The target is a DUF732 domain-containing protein.

Target sequence: MAGAVACSPAPADEPILPREKVDQKAWQTDFERTYPDGTFSFERIYKLIADTCDDSDDELNMQVAIAHDNGTMDNLDGLRMGMRYVCPTRVDRIDAAVKSVNSR

Starting nanobody, numbered sequentially along the chain: QVKLQESGGGLVQPGESLTLSCAVSVRNFDDMAFGWYRQAPGKQREMVASINFFGVTKYLDSVKGRFTVSRDNTKNTVKLQMNSLKPEDTAIYYCNAESLRGRDAANYWGQGTQVTVSS

Co-folded model of the target and the binder:
């Protein structure tokens, strides 16, 4: 029997938003409010987030497992924030990965 | 393949400073998060400082205000400035890199550098 992870309620897949459709100002404002000591570089950060938006469930689980093992789970908050602007229908996949790793 | 090489450790007196450096041989330095960890004899390894791919930093409470982590994306280096060193800071310090890019997700460790703060 295939070991399927229970999916979130099945939202329609949305595309990963291209750079020109991302609300860059809103993202930067949210970022700077949340992370006053961080550096917002849209060109670099968009690429990182878009790649994360395209990850498989196994790839997300691996990222979360590494953060769990290292005590760096708060690094995932920045990925969640970016995904809300770049691929908002896919953000729950990070939360599902966190639940999966924590239940192990 | 990612290789991490720490340097800058040594023997110092209390109140002195050291700068640890981690040279990172990697294709995707900008996409990584880094941390400094330490392990004293007979103790568990603990995170001292981290800096993520956004440049956001986090510190162990006992080192806040004394230690500063930084990254230089042009030189592929991660540094830990350690000021006001105390004997309890004595440990082997390890550089860690986390790749958070999907298919390349991986966890890498250096071999460590000894920091000794004499009593």
């Amino acid at each position: 029997m295939a070991g399927a992870v229970a999916c979130s309620p099945a939202p329609a897949d949305e595309p990963i938003l291209p750079r020109e459709k991302v609300d860059q100002k809103a993202w930067q404002t949210d970022f700077e409010r949340t992370y006053p000591d961080g550096t917002f570089s849209f060109e670099r950060i968009y690429k990182l987030i878009a790649d994360t938006c395209d990850d498989s469930d196994d790839e997300l689980n691996m990222q979360v497992a590494i953060a769990h093992d290292n005590g760096t789970m708060d690094n995932l908050d920045g990925l969640r924030m970016g995904m809300r602007y770049v691929c908002p229908t896919r953000v729950d996949r990070i939360d599902a990965a966190v639940k999966s790793v924590n239940s192990r | 393949q990612v290789k991490l090489q720490e340097s800058g450790g040594g023997l110092v007196q209390p109140g002195e400073s050291l700068t640890l450096s981690c040279a990172v041989s990697v294709r995707n330095f900008d996409d990584m998060a880094f941390g400094w960890y330490r392990q004293a004899p007979g103790k568990q390894r603990e995170m001292v400082a981290s800096i993520n791919f956004f440049g956001v930093t986090k510190y162990l409470d006992s080192v806040k205000g004394r230690f500063t982590v930084s990254r230089d994306n042009t030189k592929n280096t991660v540094k830990l400035q350690m000021n006001s060193l105390k004997p309890e800071d004595t440990a082997i310090y390890y550089c860690n890199a986390e790749s958070l890019r999907g298919r390349d997700a991986a966890n890498y460790w250096g071999q460590g550098t000894q920091v000794t703060v004499s009593s």

All structures and binding effects here are computational predictions, not measurements.

## Variant 1: A105W + N107G

Is A105W + N107G likely to gain or lose affinity for the target?

Result: Likely to lose a great deal. In the starting binder's CDR3 loop, A105 rests against target M62 and Q63, while N107 meets target I66 and hydrogen-bonds to N70. The variant cannot be placed reliably, so crowding by tryptophan and loosening by glycine are only guesses. The starting design remains the incumbent.

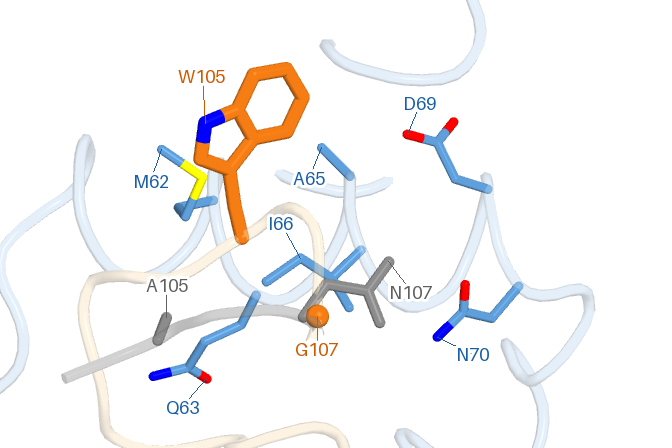
A105W + N107G overlaid on the earlier pose near target M62, Q63, I66 and N70, with old side chains gray, new ones orange and target residues blue. Only one of the repeated predictions is pictured each time, with dashes for its possible hydrogen bonds; the text follows the consensus of the predictions, so the two can differ.

## Variant 2: D30N + V56W

If you tried D30N + V56W, what would you anticipate for binding?

Result: A steep predicted decline. Binder D30 hydrogen-bonds through its backbone to target R44, and V56 leans on target Y35. Tryptophan may be too bulky there, but the variant has no dependable placement to confirm it.

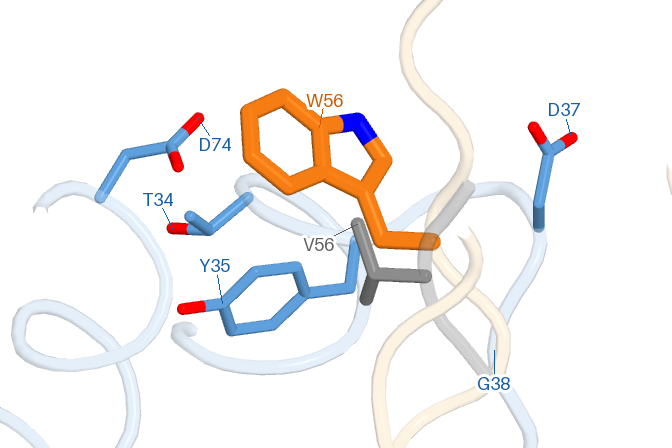
V56W near target Y35, D37 and D74.

## Variant 3: V56A + R103K

Should you expect V56A + R103K to bind better or worse than the incumbent?

Result: Neither; predicted binding is about the same. The smaller alanine still reaches target Y35, now joined by binder F54. Lysine only grazes target E59, where arginine rested, suggesting that contact matters little. The incumbent stays.

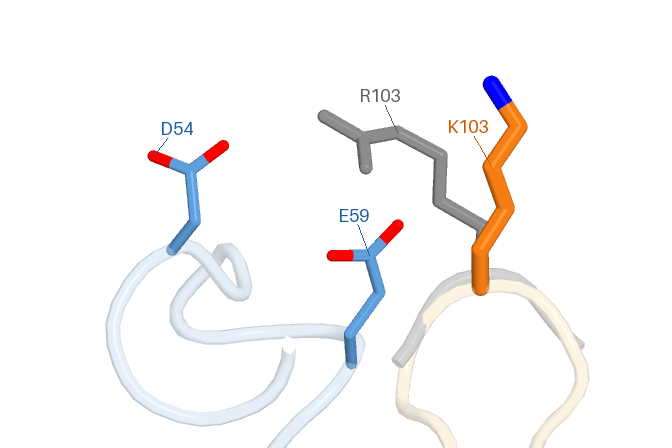
R103K near target D54 and E59.

## Variant 4: F54R + L100F

Is affinity likely to rise or fall with F54R + L100F?

Result: Likely to fall sharply. Binder F54 nestles against target F31 and I45, and the L100 backbone hydrogen-bonds to target Q63. No trustworthy pose emerges for the variant. Burying a charge among hydrophobic residues is plausibly costly, though L100F may contribute.

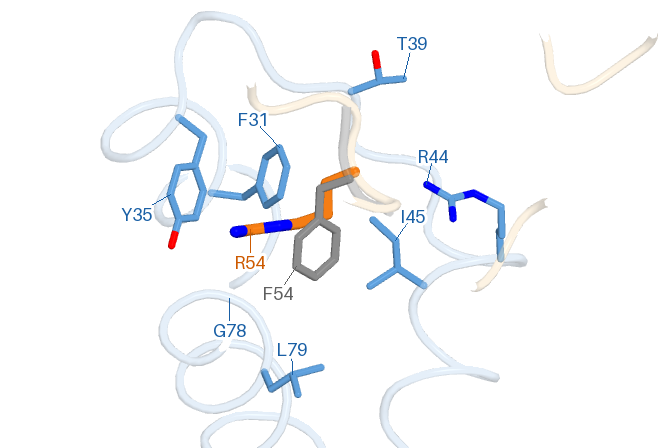
F54R overlaid on the earlier pose among target F31, I45 and L79.

## Variant 5: F53M

What would you anticipate from F53M?

Result: A predicted improvement. In CDR2, phenylalanine lies against target L48; methionine gives up that contact in this model, but its backbone hydrogen-bonds to target R44. Binder N52 also gains a hydrogen bond to target N75. A flexible hydrophobic side chain may let the loop settle better. This becomes the incumbent.

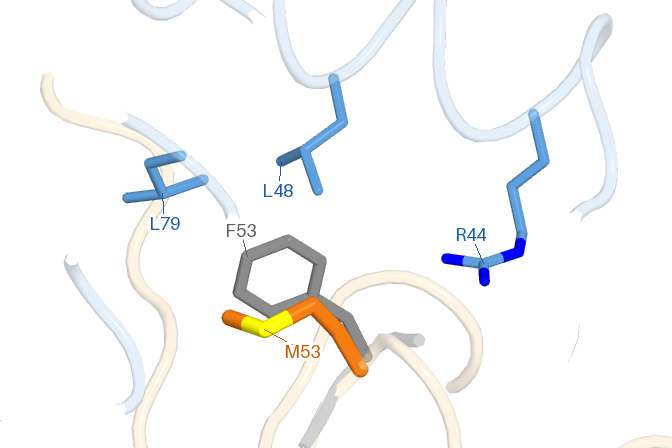
F53M near target R44, L48 and L79.

## Variant 6: D30G + D31G

Would you expect D30G + D31G to bind better or worse?

Result: Worse; predicted binding drops. In CDR1, G30 keeps the backbone hydrogen bond to target R44, but replacing D31 removes a salt bridge to that arginine. Hydrogen bonds to target N70 and G71 also disappear. Lost charge and added flexibility could both matter.

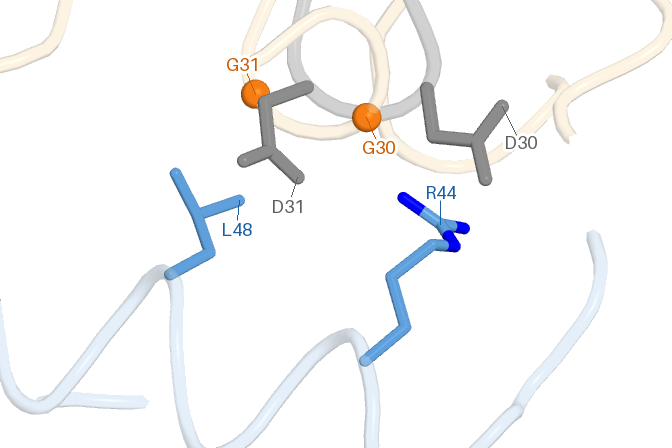
D30G + D31G beside target R44 and L48.

## Variant 7: M53W + N96G

Is M53W + N96G likely to gain or lose affinity?

Result: Likely to lose heavily. Tryptophan reaches target L48 and L79, but glycine drops the hydrogen bond from binder N96 to target N70. Binder Y37, N52 and K58 lose hydrogen bonds too, perhaps because the large ring shifts the interface.

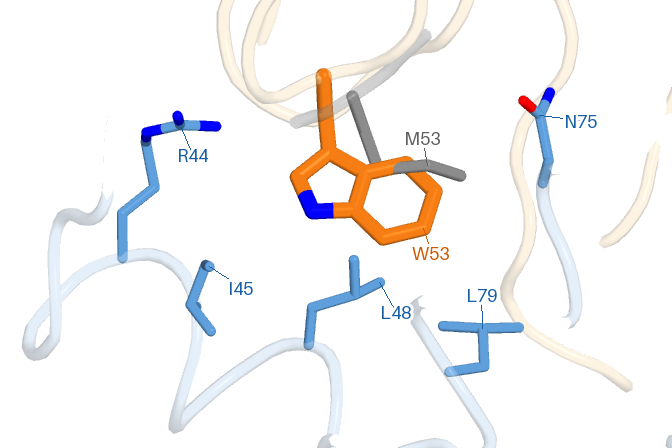
M53W near target R44, L48, N75 and L79.

## Variant 8: S99L + A106G

If you tried S99L + A106G, how would you expect binding to respond?

Result: With a predicted improvement. Both positions merely brush target I66, before and after, so the effect may come through CDR3's shape. Binder F54 gains contact with target L79, L100 with target I66, and R101 hydrogen-bonds to the target's D51 backbone, although some hydrogen bonds to target N70 and G71 go. Both replacements join the incumbent.

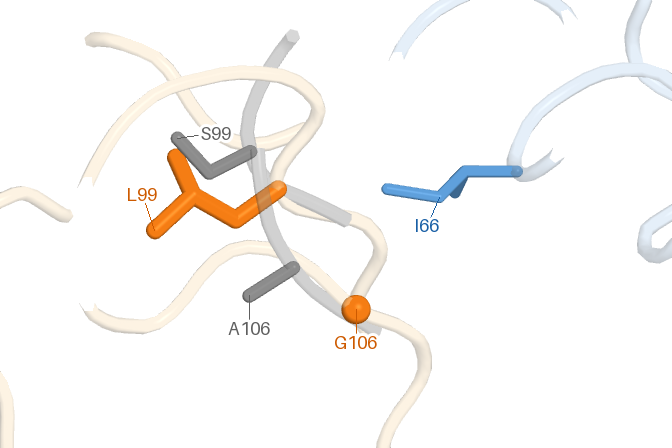
S99L + A106G near target I66.

## Variant 9: N28D

Is N28D predicted to bind better or worse than the incumbent?

Result: Neither; it is modelled as about the same. Neither asparagine nor aspartate engages the target consistently at this CDR1 position, and the replacement is not kept.

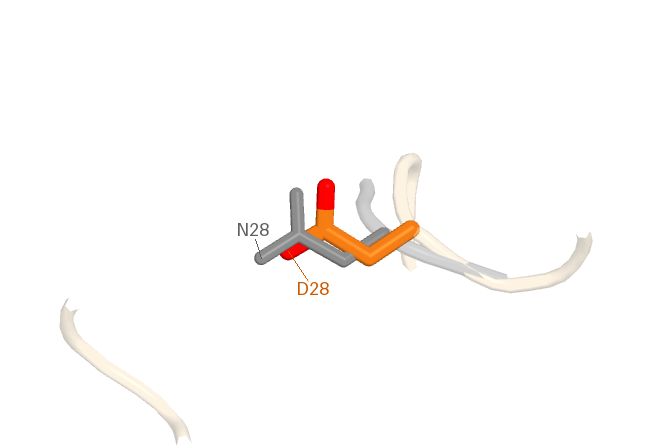
N28D, with no target residue close enough to draw.

## Variant 10: K58N + E98N

Which way is affinity likely to go with K58N + E98N?

Result: Likely down. Binder K58 loses its salt bridge to target D74. E98 hydrogen-bonds to target N70, T72 and N75, whereas the shorter, neutral asparagine just rests against N70. That polar cluster probably suits glutamate's reach and charge.

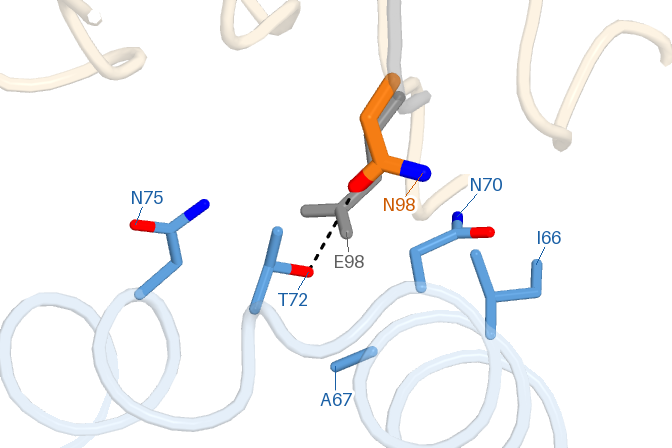
E98N near target I66, N70, T72 and N75.

## Variant 11: R101F

What outcome would you anticipate for R101F?

Result: A large predicted decline. Arginine forms salt bridges with target D51 and D55. Phenylalanine exchanges them for contacts with target L48, T52, Q63 and L79. A hydrophobic ring apparently fits poorly beside these acids, despite touching plenty of surface.

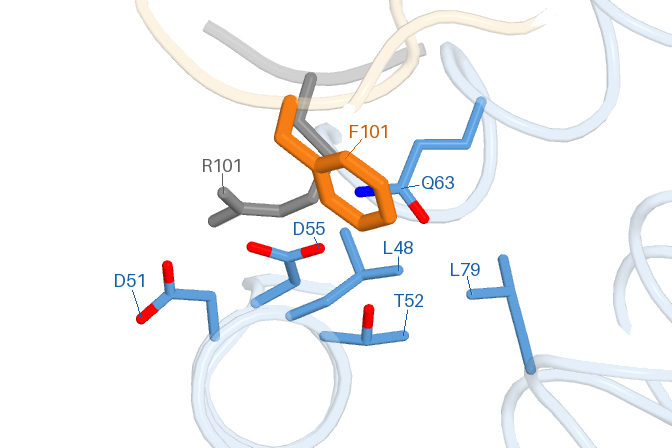
R101F among target L48, D51, D55 and Q63.

## Variant 12: F54I + R101Q

If you ordered F54I + R101Q, should you expect better or worse binding?

Result: Much worse, by prediction. Isoleucine keeps target F31 and I45 but loses L48, G78, L79 and the backbone pairing with T39. Glutamine trades the salt bridges for hydrogen bonds to target L48 and T52. An underfilled hydrophobic pocket may explain part of the drop.

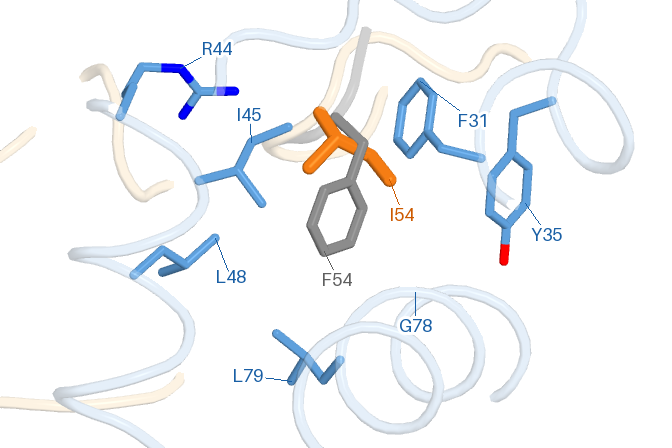
F54I among target F31, I45, L48 and L79.

## Variant 13: D31Y + R101Y

Is D31Y + R101Y likely to gain or lose affinity?

Result: Likely to lose. Binder D31 only skims the target in this incumbent, while Y31 hydrogen-bonds to target K47 and D51. Y101 touches target D51 without the salt bridges, again suggesting that an aromatic ring is unwelcome at 101.

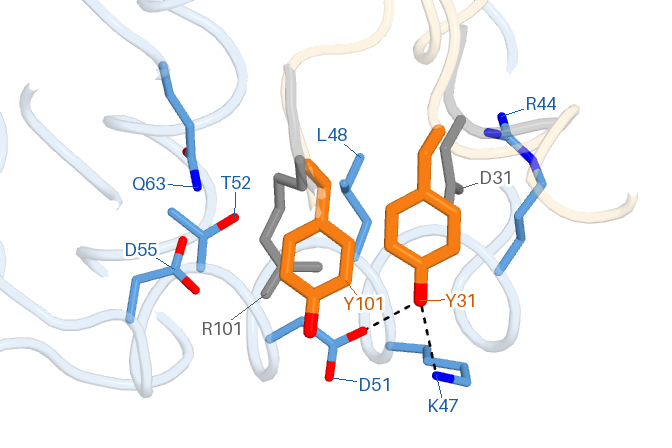
D31Y + R101Y near target K47, L48, D51 and D55.

## Variant 14: K58W + R101N

What would you anticipate on trying K58W + R101N?

Result: Essentially no predicted change, so the incumbent stays. Salt bridges to target D74, D51 and D55 vanish, and neither new side chain makes much contact. The contacts don't explain this tolerance, but it argues against those bridges being indispensable.

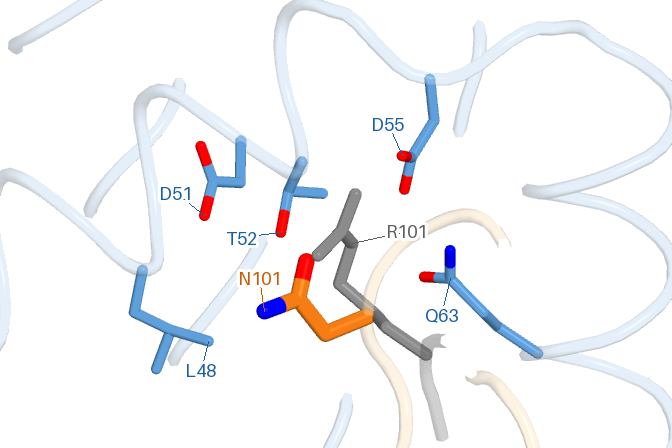
R101N near target D51, D55 and Q63.

## Variant 15: D30Q + N52H

Would you expect D30Q + N52H to bind better or worse?

Result: Far worse; predicted binding falls steeply. Q30 preserves the contacts with target R44 but removes a complementary charge. H52 stays against target N75 without asparagine's hydrogen bond. Either could matter, though these modest changes hardly explain so large a drop.

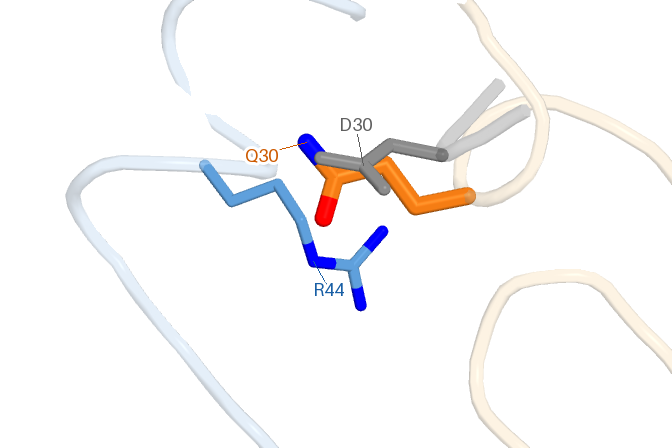
D30Q beside target R44.

## Variant 16: G55E + L100D

Is affinity likely to rise or fall with G55E + L100D?

Result: Likely to fall. E55 adds a hydrogen bond to target T39, but D100 loses leucine's contact with target I66. Placing a carboxylate near that hydrophobic surface may cost more than the new bond returns.

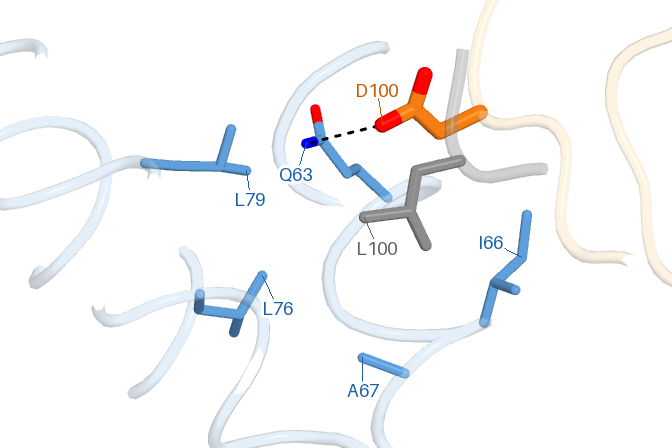
L100D near target Q63, I66 and L79.

## Variant 17: D30E + M53E

If you tried D30E + M53E, what would you anticipate?

Result: A predicted decline. Both positions keep their backbone hydrogen bonds to target R44. However, E53 loses the contact methionine makes with target L48 in this incumbent, and binder N52 no longer hydrogen-bonds to target N75. Charge probably suits this leucine-lined spot poorly.

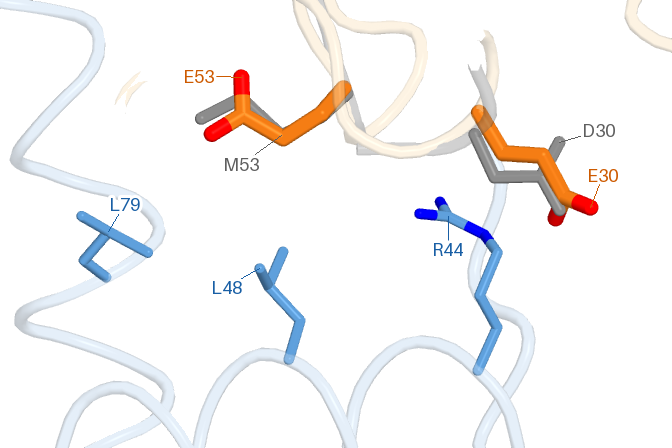
D30E + M53E near target R44, L48 and L79.

## Variant 18: M53V + R101S

Is M53V + R101S expected to bind better or worse than the incumbent?

Result: Worse; modelled binding drops. Valine retains target L48, but serine is too short to replace arginine's contacts. Binder F54 and L100 lose touch with target L48 and I66, respectively, and regained hydrogen bonds to target N70 and G71 apparently don't compensate.

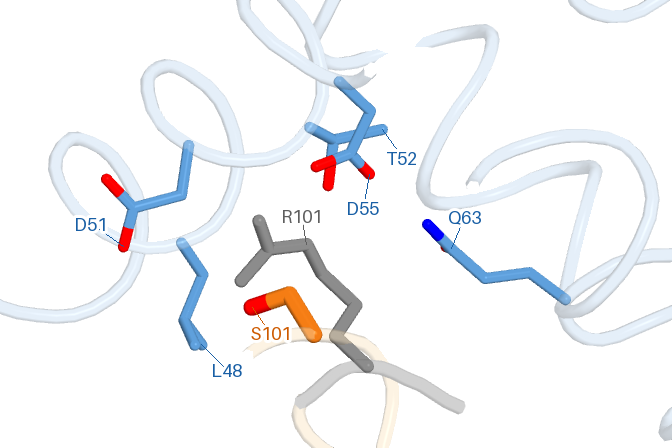
R101S near target D51, D55 and Q63.

## Variant 19: N28D + A33S

Is N28D + A33S likely to gain or lose affinity?

Result: Likely to gain. D28 makes no lasting contact, while serine's hydroxyl hydrogen-bonds to target N75, which alanine scarcely reaches. Since N28D alone changes little on the same incumbent, A33S probably supplies the benefit. Both replacements are kept.

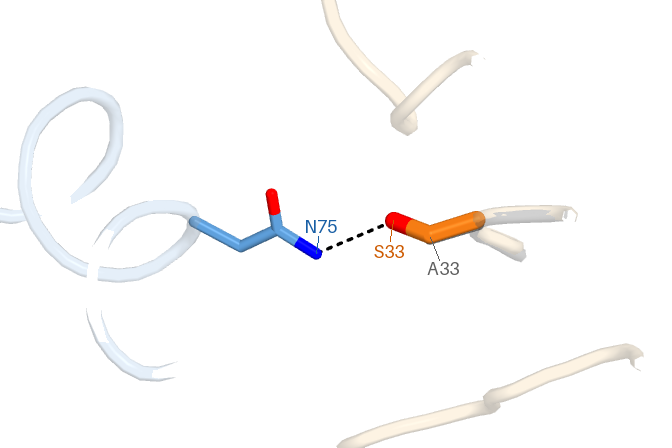
A33S beside target N75.

## What this target wants

The best design carries N28D + A33S + F53M + S99L + A106G. It is predicted to bind far better than the start, with a confidently modelled interface.

Final sequence: QVKLQESGGGLVQPGESLTLSCAVSVRDFDDMSFGWYRQAPGKQREMVASINMFGVTKYLDSVKGRFTVSRDNTKNTVKLQMNSLKPEDTAIYYCNAELLRGRDAGNYWGQGTQVTVSS

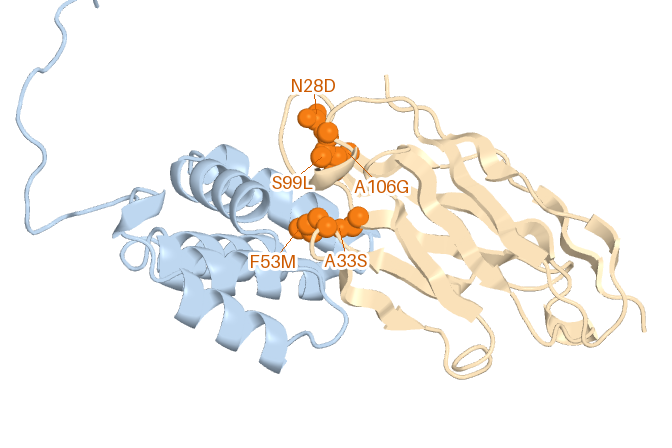
The final complex, with the target pale blue, the binder pale orange and side chains that differ from the start as orange spheres.

The predictions favor a hydrophobic center: aromatic F54 against target F31, I45, L48 and L79, flexible M53 next door, and L100 on target I66. Leucine at 99 and glycine at 106, tested together, seem to help indirectly.

Around that center, they favor polar side chains of the right reach: S33 and N52 for target N75, E98 for target N70, T72 and N75, and aspartates at 30 and 31 facing target R44. Arginine at 101 suits target D51 and D55, although asparagine is tolerated alongside K58W.

They disfavor an aromatic ring at 101, charge at 53, 54 or 100, and shrinking F54 or E98. Tryptophan at 53, 56 or 105 and glycine at 30, 31, 96 or 107 also look risky. Apart from R101F, these warnings come from paired replacements, so the blame on any one position is tentative.